Engineering an antibody against a nucleotidyl transferase domain

A tyrosine projecting from a helix marked the centre of the binding site on the target, a polymerase nucleotidyl transferase domain-containing protein from Methanosarcinales. The binder was an antibody Fv. All structures and effects on binding came from a computer model, and none was measured.

Target sequence: MNREEIAKEFADRILSRFEDRIEKIILFGSVARGESGANSDIDVLVVTRQKDIGTMKEICGVAYDVSIRHFTGISPKIYSHDEIVRSLRVMTTFIEEILNDEVPLHGSIRDYRAAT

Starting Fv: VH: QVQLLESGGKLVKPGGSLRLSCAASGFTFSDYDFIWIRQAPGKGLEWISYIDAKNGKTIYADSLMGRFTISRDNAKNSLYLQMNSLRTEDTAVYYCARALHFSFSDSPSGPLNYHWGQGTLVTVSS VL: DIVMTQSPLSLPVTPGEPASISCRSSQSLLDSNGFNFLEWYLQKPGQSPQLLIYLADYRHSGVPDRFSGSGSGTDFTLKISRVEAEDAGVYYCMQSIQLPQTFGGGTKVEIK

Structure prediction before any mutation:
Amino acid sequence: MNREEIAKEFADRILSRFEDRIEKIILFGSVARGESGANSDIDVLVVTRQKDIGTMKEICGVAYDVSIRHFTGISPKIYSHDEIVRSLRVMTTFIEEILNDEVPLHGSIRDYRAAT
Amino acid sequence: QVQLLESGGKLVKPGGSLRLSCAASGFTFSDYDFIWIRQAPGKGLEWISYIDAKNGKTIYADSLMGRFTISRDNAKNSLYLQMNSLRTEDTAVYYCARALHFSFSDSPSGPLNYHWGQGTLVTVSS
Amino acid sequence: DIVMTQSPLSLPVTPGEPASISCRSSQSLLDSNGFNFLEWYLQKPGQSPQLLIYLADYRHSGVPDRFSGSGSGTDFTLKISRVEAEDAGVYYCMQSIQLPQTFGGGTKVEIK
């Protein structure tokens, strides 16, 4: 299974389990750019409706399970809606990378810019 | 299919040296960390050494006292263990293992999963 | 190094009965995100070890649901709700929070 397919499995599992708490799931980084080589983790942004430590821990647990199952590391970056909207207003280096590289698995963070 | 095949295990006298090999196939060798683990006859598992994929950083169990050296050759898809100053207590089946190591930005960890080879027997006896 | 201590060393079990194995670490295996970096392996006779449980309580793919892990910090337990003949072997706990990783001494489960 290639790295993009593994990222889609991760996205499907967290959507199935947490659908009403997840707003966006975005593949980014070297895998999204098609530059993944030796030892590249799969970088995935997960945007939650609210900042909730319990939900963040559960998403990390799914990332560990998918990673172990496929012998391939998933590196989730988990932010709330408000954190992403704030990052887009400031245009942090991190959010610029996402905007440049994004491969949407569920929604797009560009949607937040269109709504503002 | 993922395969790890250890070789080089044999009878060696105390004080001798031996190099073990681990030939890998069915995956991109240079993507992964590797570990040697040993098991003395009738005894438990003992973690020996580790080599990472990124930098070739090595880590050893304290009990080896600098007698063993792990190395990798990405061009040959091979992992090695050089064992020097062998002692009778080094008698064991030696396993190589492919290791999954990753970390979240805020979550330090060692490898969480191993893919084990079949093992090779080293006997150290007079 | 983190010292891992298992008990019992030997566990004879009648088929269909439960089994429980204890593992204690010399240091906490709990990380800042609330995960316990503790694995359980089964080594069947003549085989390499196989992963059963990771992060204290997550079952690896293909592991029957009669296996469960629990515990936090320094004290951990593997339970088998109804032991079957194929469960015979030596069970090891391993800490994965740091290098060098270390194993418990093993628990031999025997079918009576």

Residues were numbered sequentially along each chain, with H: for the heavy chain, L: for the light chain and no prefix for the target. The central tyrosine, Y64, lay among H:F102, H:F104 and H:L112 of CDR-H3 and several light-chain side chains. Nearby, I68 and F71 extended the nonpolar surface. Each variant was made from the template, the best design up to that point.

The mutation H:R98->M replaced a CDR-H3 arginine that rested against F71. It was expected to reduce affinity sharply, and the starting design remained the template. The model found no reliable binding pose. Methionine lacks the flat, charged group that can stack on an aromatic ring, which may have mattered here.

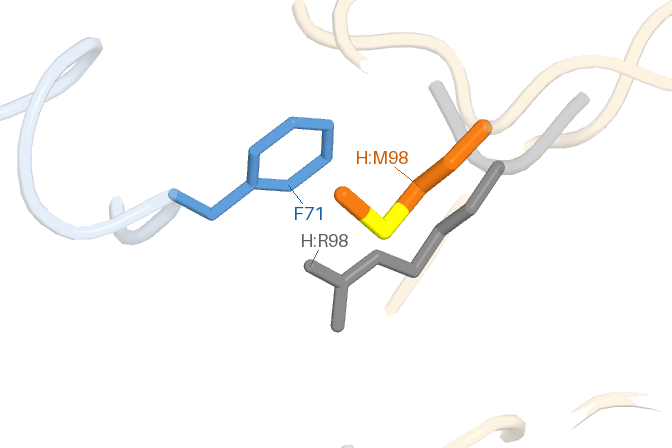
H:R98->M beside target F71, with the variant laid onto the template's pose, the old side chain in gray, the new one in orange and the target residue in blue. Here and below, any dashes link polar atoms that lie close in one sampled model; the text follows the consensus of the predictions, so the two can differ.

H:L112->E put an acid in place of a leucine that touched Y64 and I68. The predicted effect was strongly negative, and the mutation was dropped. No dependable pose emerged, perhaps because a charge is costly to bury beside nonpolar side chains.

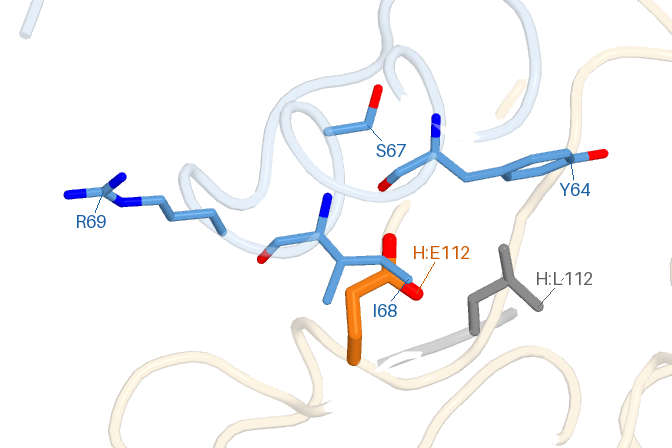
H:L112->E superimposed on the template's pose, with target Y64, S67, I68 and R69.

In H:N113->H, the neighbouring asparagine, which contacted I68 and F71, became histidine. This variant outperformed the template in silico and replaced it. The histidine made no consistent target contact, but L:D31 gained packing and a hydrogen bond with Y64, and L:N33 reached C60. Light-chain contacts with K57 disappeared, as did that of H:L112 with Y64. The benefit was probably indirect, arising from how the loops settled.

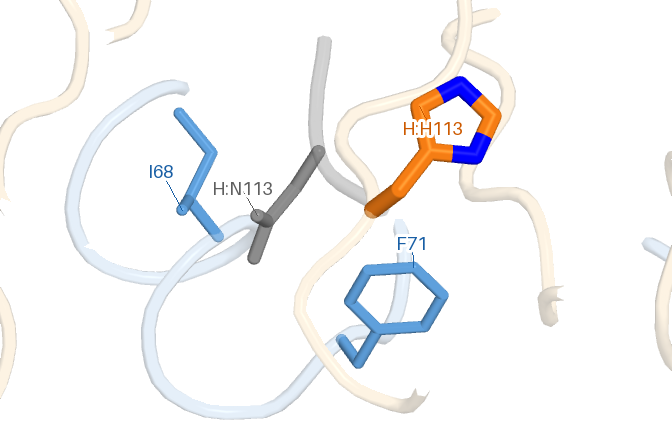
H:N113->H shown with target I68 and F71.

H:L112->Y enlarged the leucine, which now touched only I68. The variant was expected to be a weaker binder and was set aside. The tyrosine merely grazed Y64, and H:L100 lost I68, although L:F35 gained K57 and C60. In this background, those gains apparently did not make up for looser packing at I68.

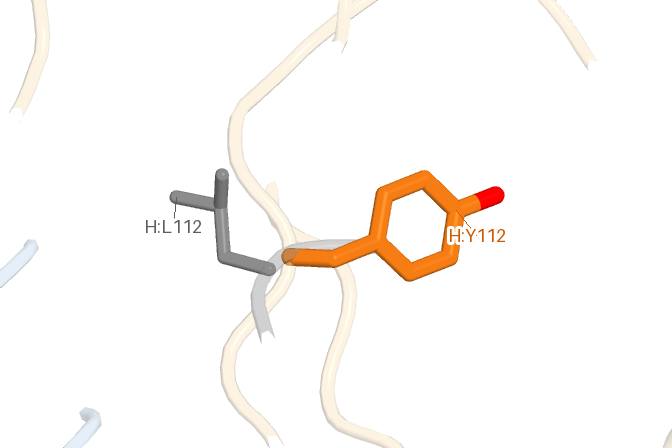
H:L112->Y, with the template laid onto the variant's pose and no target residue near enough to be drawn.

H:D31->W exchanged a CDR-H1 aspartate, salt-bridged to R3, for tryptophan. It underperformed in silico, leaving the template unchanged. The indole lay against R3, G37 and A38, and L:F35 again gained K57 and C60. This extra packing alone seemed insufficient to repay the lost charge pair.

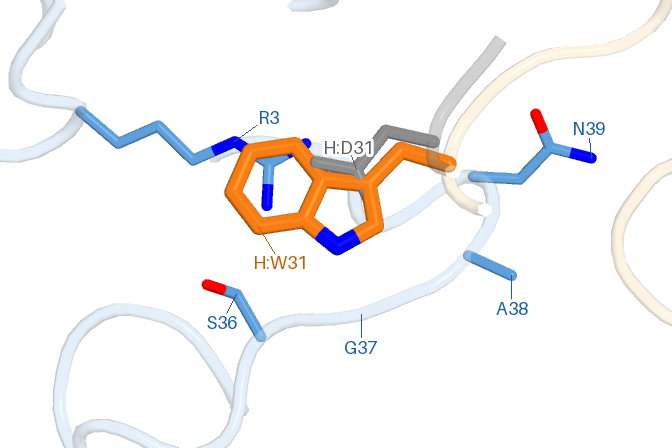
H:D31->W near target R3, S36, G37, A38 and N39.

H:Y32->W + H:R98->N + H:L100->F altered three residues around F71. All had touched it; H:Y32 also hydrogen-bonded to its backbone, and H:L100 reached S67, I68 and T72. By the model, the variant was far less likely to bind, and it was discarded. In a shifted pose, H:W32 kept the packing without the hydrogen bond, H:N98 scarcely reached F71, and H:F100 met S67 and G73. Disruption of the F71 pocket was a plausible cause, though no single mutation could be blamed.

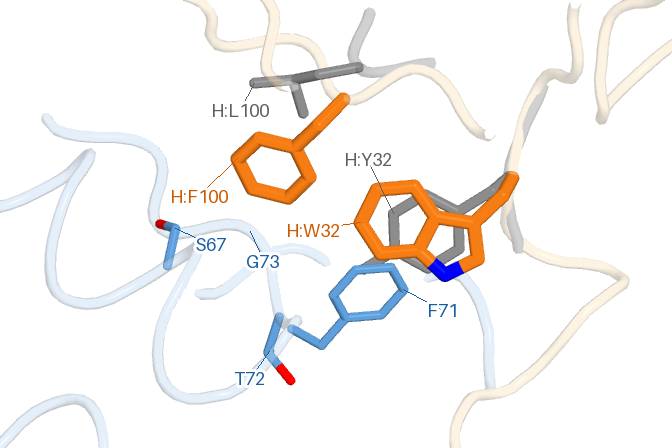
H:Y32->W + H:L100->F beside target S67, F71, T72 and G73, with the template superimposed on the variant's pose.

H:L100->W changed only the leucine spanning S67, I68, F71 and T72. A large loss of affinity was predicted, so leucine stayed. The model could not place the antibody with confidence. Together with the preceding variant, this suggested too little room for an aromatic ring.

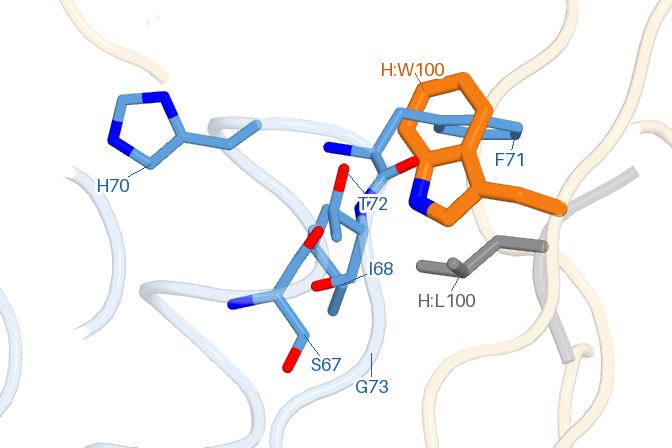
H:L100->W laid onto the template's pose, among target S67, I68, H70, F71, T72 and G73.

H:F104->Y + L:F35->L + L:L55->M involved both chains. H:F104 had contacted C60, Y64 and P76, L:F35 in CDR-L1 had covered G61 and Y64, and L:L55 in CDR-L2 had touched I68. The predicted effect was negative, and none was kept. The pose moved, bringing H:Y104 against M56, C60 and P76, L:L35 against K57, and L:M55 against C60. New hydrogen bonds formed to S75 and the I78 backbone, but probably did not offset the loss of Y64 contacts and the R3 salt bridge.

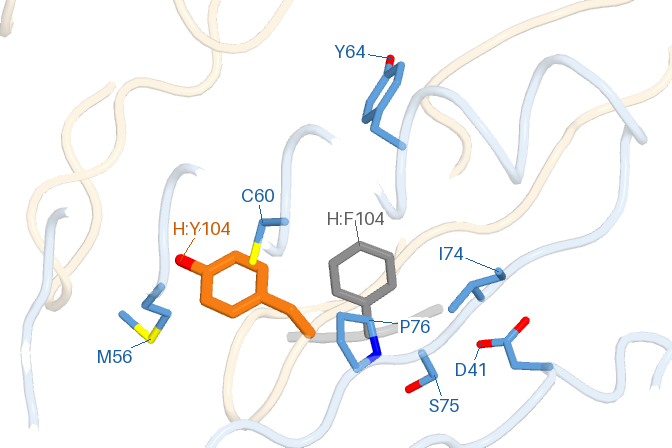
H:F104->Y with nearby target residues, including M56, C60, Y64 and P76.

H:Y32->P + H:L112->F + H:Y114->I replaced, respectively, a hydrogen-bond partner of the F71 backbone, a leucine on I68 and a tyrosine that brushed F71. The variant underperformed in silico and was not adopted. Proline still touched F71, H:F112 met Y64 and H:I114 met I68, but the pose shifted. Hydrogen bonds to F71 and from L:D31 to Y64 were lost, which may have outweighed the new packing.

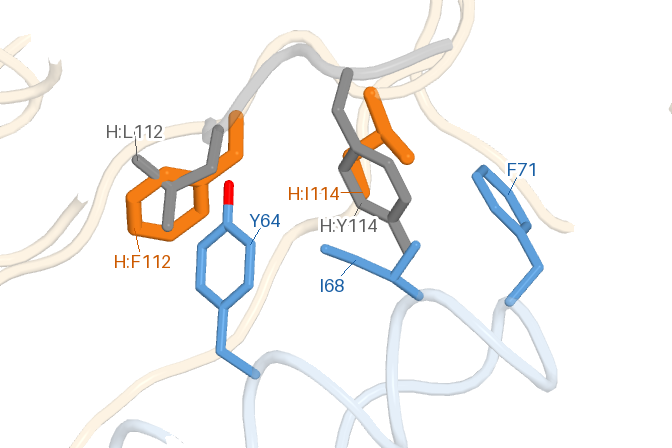
H:L112->F + H:Y114->I near target Y64, I68 and F71, with the template laid onto the variant's pose.

L:F35->K substituted lysine for the ring covering G61 and Y64. The result was expected to be a much weaker binder, and phenylalanine was retained. No convincing pose was found. Glycine leaves a flat patch on a helix that suits a ring, and nearby K57 may also have repelled the lysine.

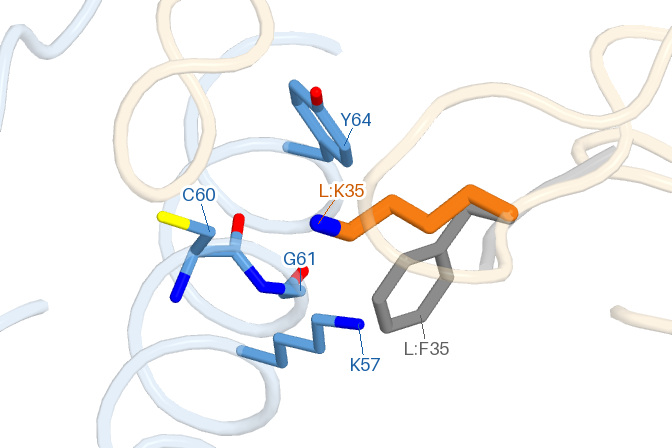
L:F35->K superimposed on the template's pose, beside target K57, C60, G61 and Y64.

H:D31->W + H:L112->Y + L:S61->Q revisited the aspartate paired with R3 and the leucine on I68, and changed a CDR-L2 serine with no stable target contact. The combination was expected to enhance affinity and became the template. H:W31 packed against R3, G37 and A38, now with a main-chain hydrogen bond to the N39 backbone. Neither H:Y112 nor L:Q61 touched the target steadily. The L:G34 backbone bonded to K57 and L:F35 gained K57 and C60, while H:L100 lost I68. Both heavy-chain mutations had underperformed singly, so the added hydrogen bonds may have tipped the balance, but the contribution of L:Q61 was never isolated.

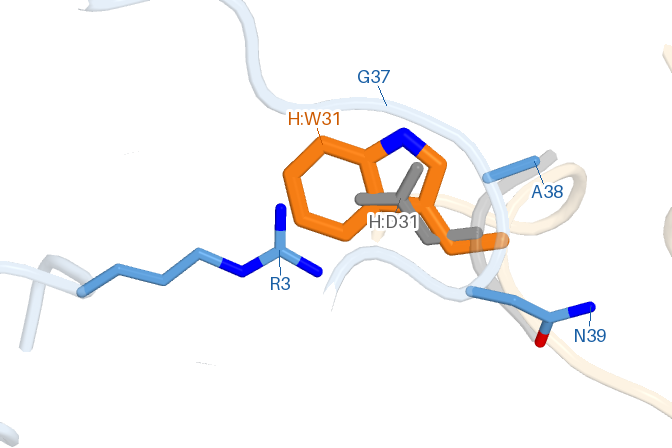
H:D31->W in the combined variant, with target R3, G37, A38 and N39.

H:K54->I made a CDR-H2 lysine, in marginal contact with N39, hydrophobic. The model rated this variant far less likely to bind, and the template stood. The antibody adopted a different pose, with isoleucine against Y79, E83, I84, S87 and F94 and its backbone bonded to T92. An exposed nonpolar group may have favoured a competing, poorer arrangement.

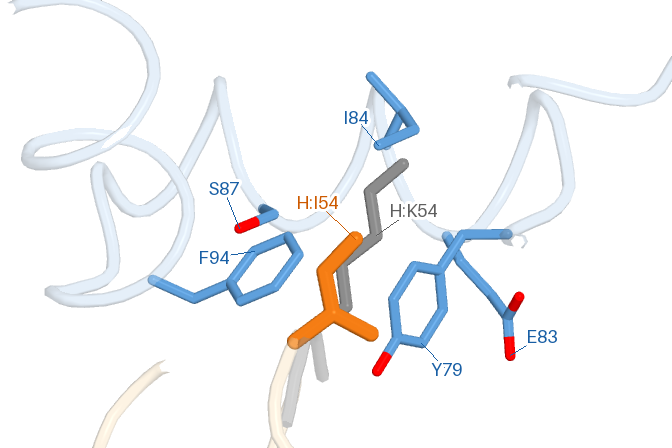
H:K54->I among target Y79, E83, I84, S87 and F94, with the template superimposed on the variant's pose.

H:A99->S + L:F37->S + L:Y54->F changed an alanine that skimmed F71, a ring on Y64, and a framework tyrosine that hydrogen-bonded to D65 and lay against D65 and I68. Predicted affinity fell steeply, and all three were rejected. H:S99 remained marginal, L:S37 lost steady contact, and L:F54 moved to G61 and Y64. Removing both a ring beside Y64 and the hydroxyl bonded to D65 was a likely cause, though their effects could not be separated.

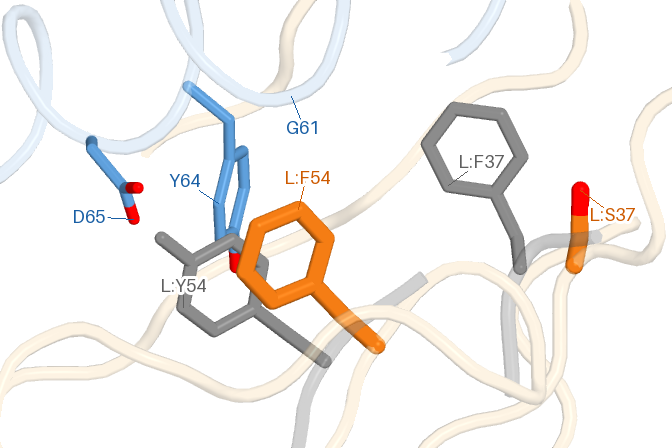
L:F37->S + L:Y54->F beside target G61, Y64 and D65, with the template laid onto the variant's pose.

H:R98->H + H:F102->I + L:D31->S replaced the arginine on F71, the phenylalanine across Y64, S67 and I68, and the aspartate bonded to Y64. This variant underperformed badly in silico and went no further. Histidine still touched F71, but isoleucine reached only Y64 and S67, and serine made no lasting contact. H:S103 also lost a hydrogen bond to D41, and H:F104 left I74 and S75. The smaller side chains probably supported the loops less well.

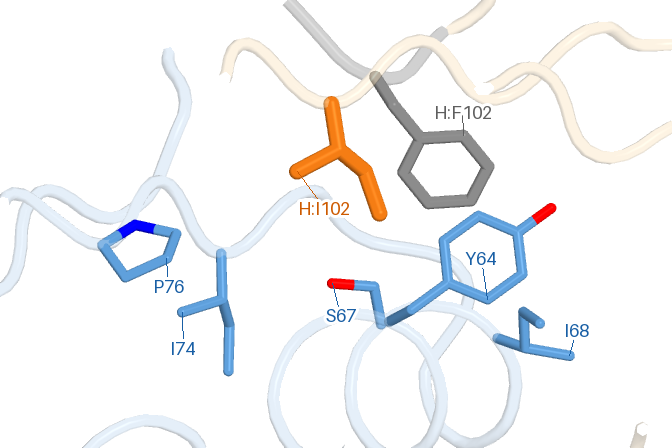
H:F102->I shown with target Y64, S67, I68, I74 and P76.

H:K54->R + H:F104->L + H:S105->V altered the lysine near N39, the ring contacting C60, Y64, I74, S75 and P76, and a serine hydrogen-bonded to Y64. The predicted effect was strongly negative, so the template was kept. Arginine bonded to the backbones of A38 and N39, but leucine missed I74 and S75, valine had no steady contact, and L:N33 lost its bond to Y64. Gains at the rim apparently could not compensate for losses at the centre.

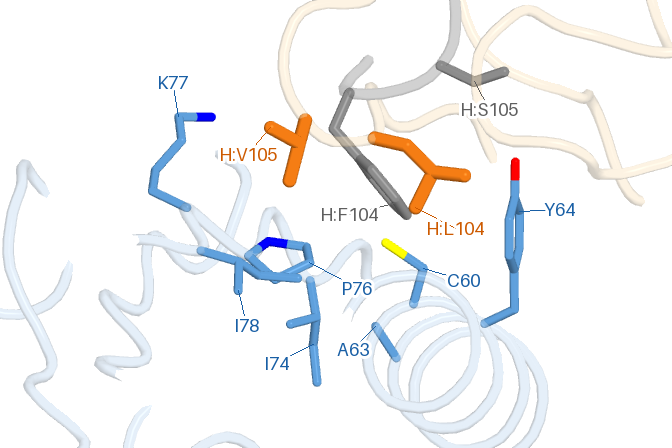
H:F104->L + H:S105->V with surrounding target residues, including C60, Y64, I74 and P76.

The best design overall carried H:D31->W + H:L112->Y + H:N113->H + L:S61->Q. It was expected to be a much stronger binder than the starting Fv, although its interface was modelled with only moderate confidence.

Final Fv: VH: QVQLLESGGKLVKPGGSLRLSCAASGFTFSWYDFIWIRQAPGKGLEWISYIDAKNGKTIYADSLMGRFTISRDNAKNSLYLQMNSLRTEDTAVYYCARALHFSFSDSPSGPYHYHWGQGTLVTVSS VL: DIVMTQSPLSLPVTPGEPASISCRSSQSLLDSNGFNFLEWYLQKPGQSPQLLIYLADYRHQGVPDRFSGSGSGTDFTLKISRVEAEDAGVYYCMQSIQLPQTFGGGTKVEIK

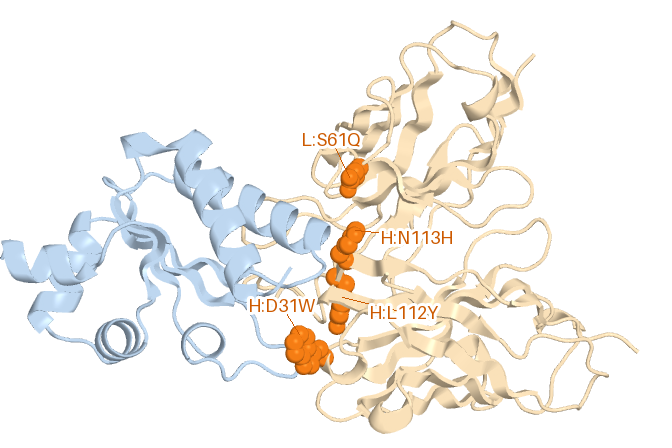
The whole final complex, with the target in pale blue, the binder in pale orange and the side chains that differ from the start as orange spheres.

The predictions favoured a binder that enclosed Y64 with aromatic rings at H:F102, H:F104, L:F35 and L:F37, and offered it hydrogen bonds from H:S105, L:D31 and L:N33. At F71 they favoured tyrosine at H:32, arginine at H:98 and a compact leucine at H:100, together with histidine at H:113, which touched I68 and F71 in the final model. The hydroxyl of L:Y54 suited D65, while H:W31 and H:Y112 were favoured only in combination with each other and L:Q61. The predictions argued against glutamate at H:112, lysine at L:35, extra bulk at H:100, isoleucine at H:54, and sets of mutations that shrank the rings around Y64.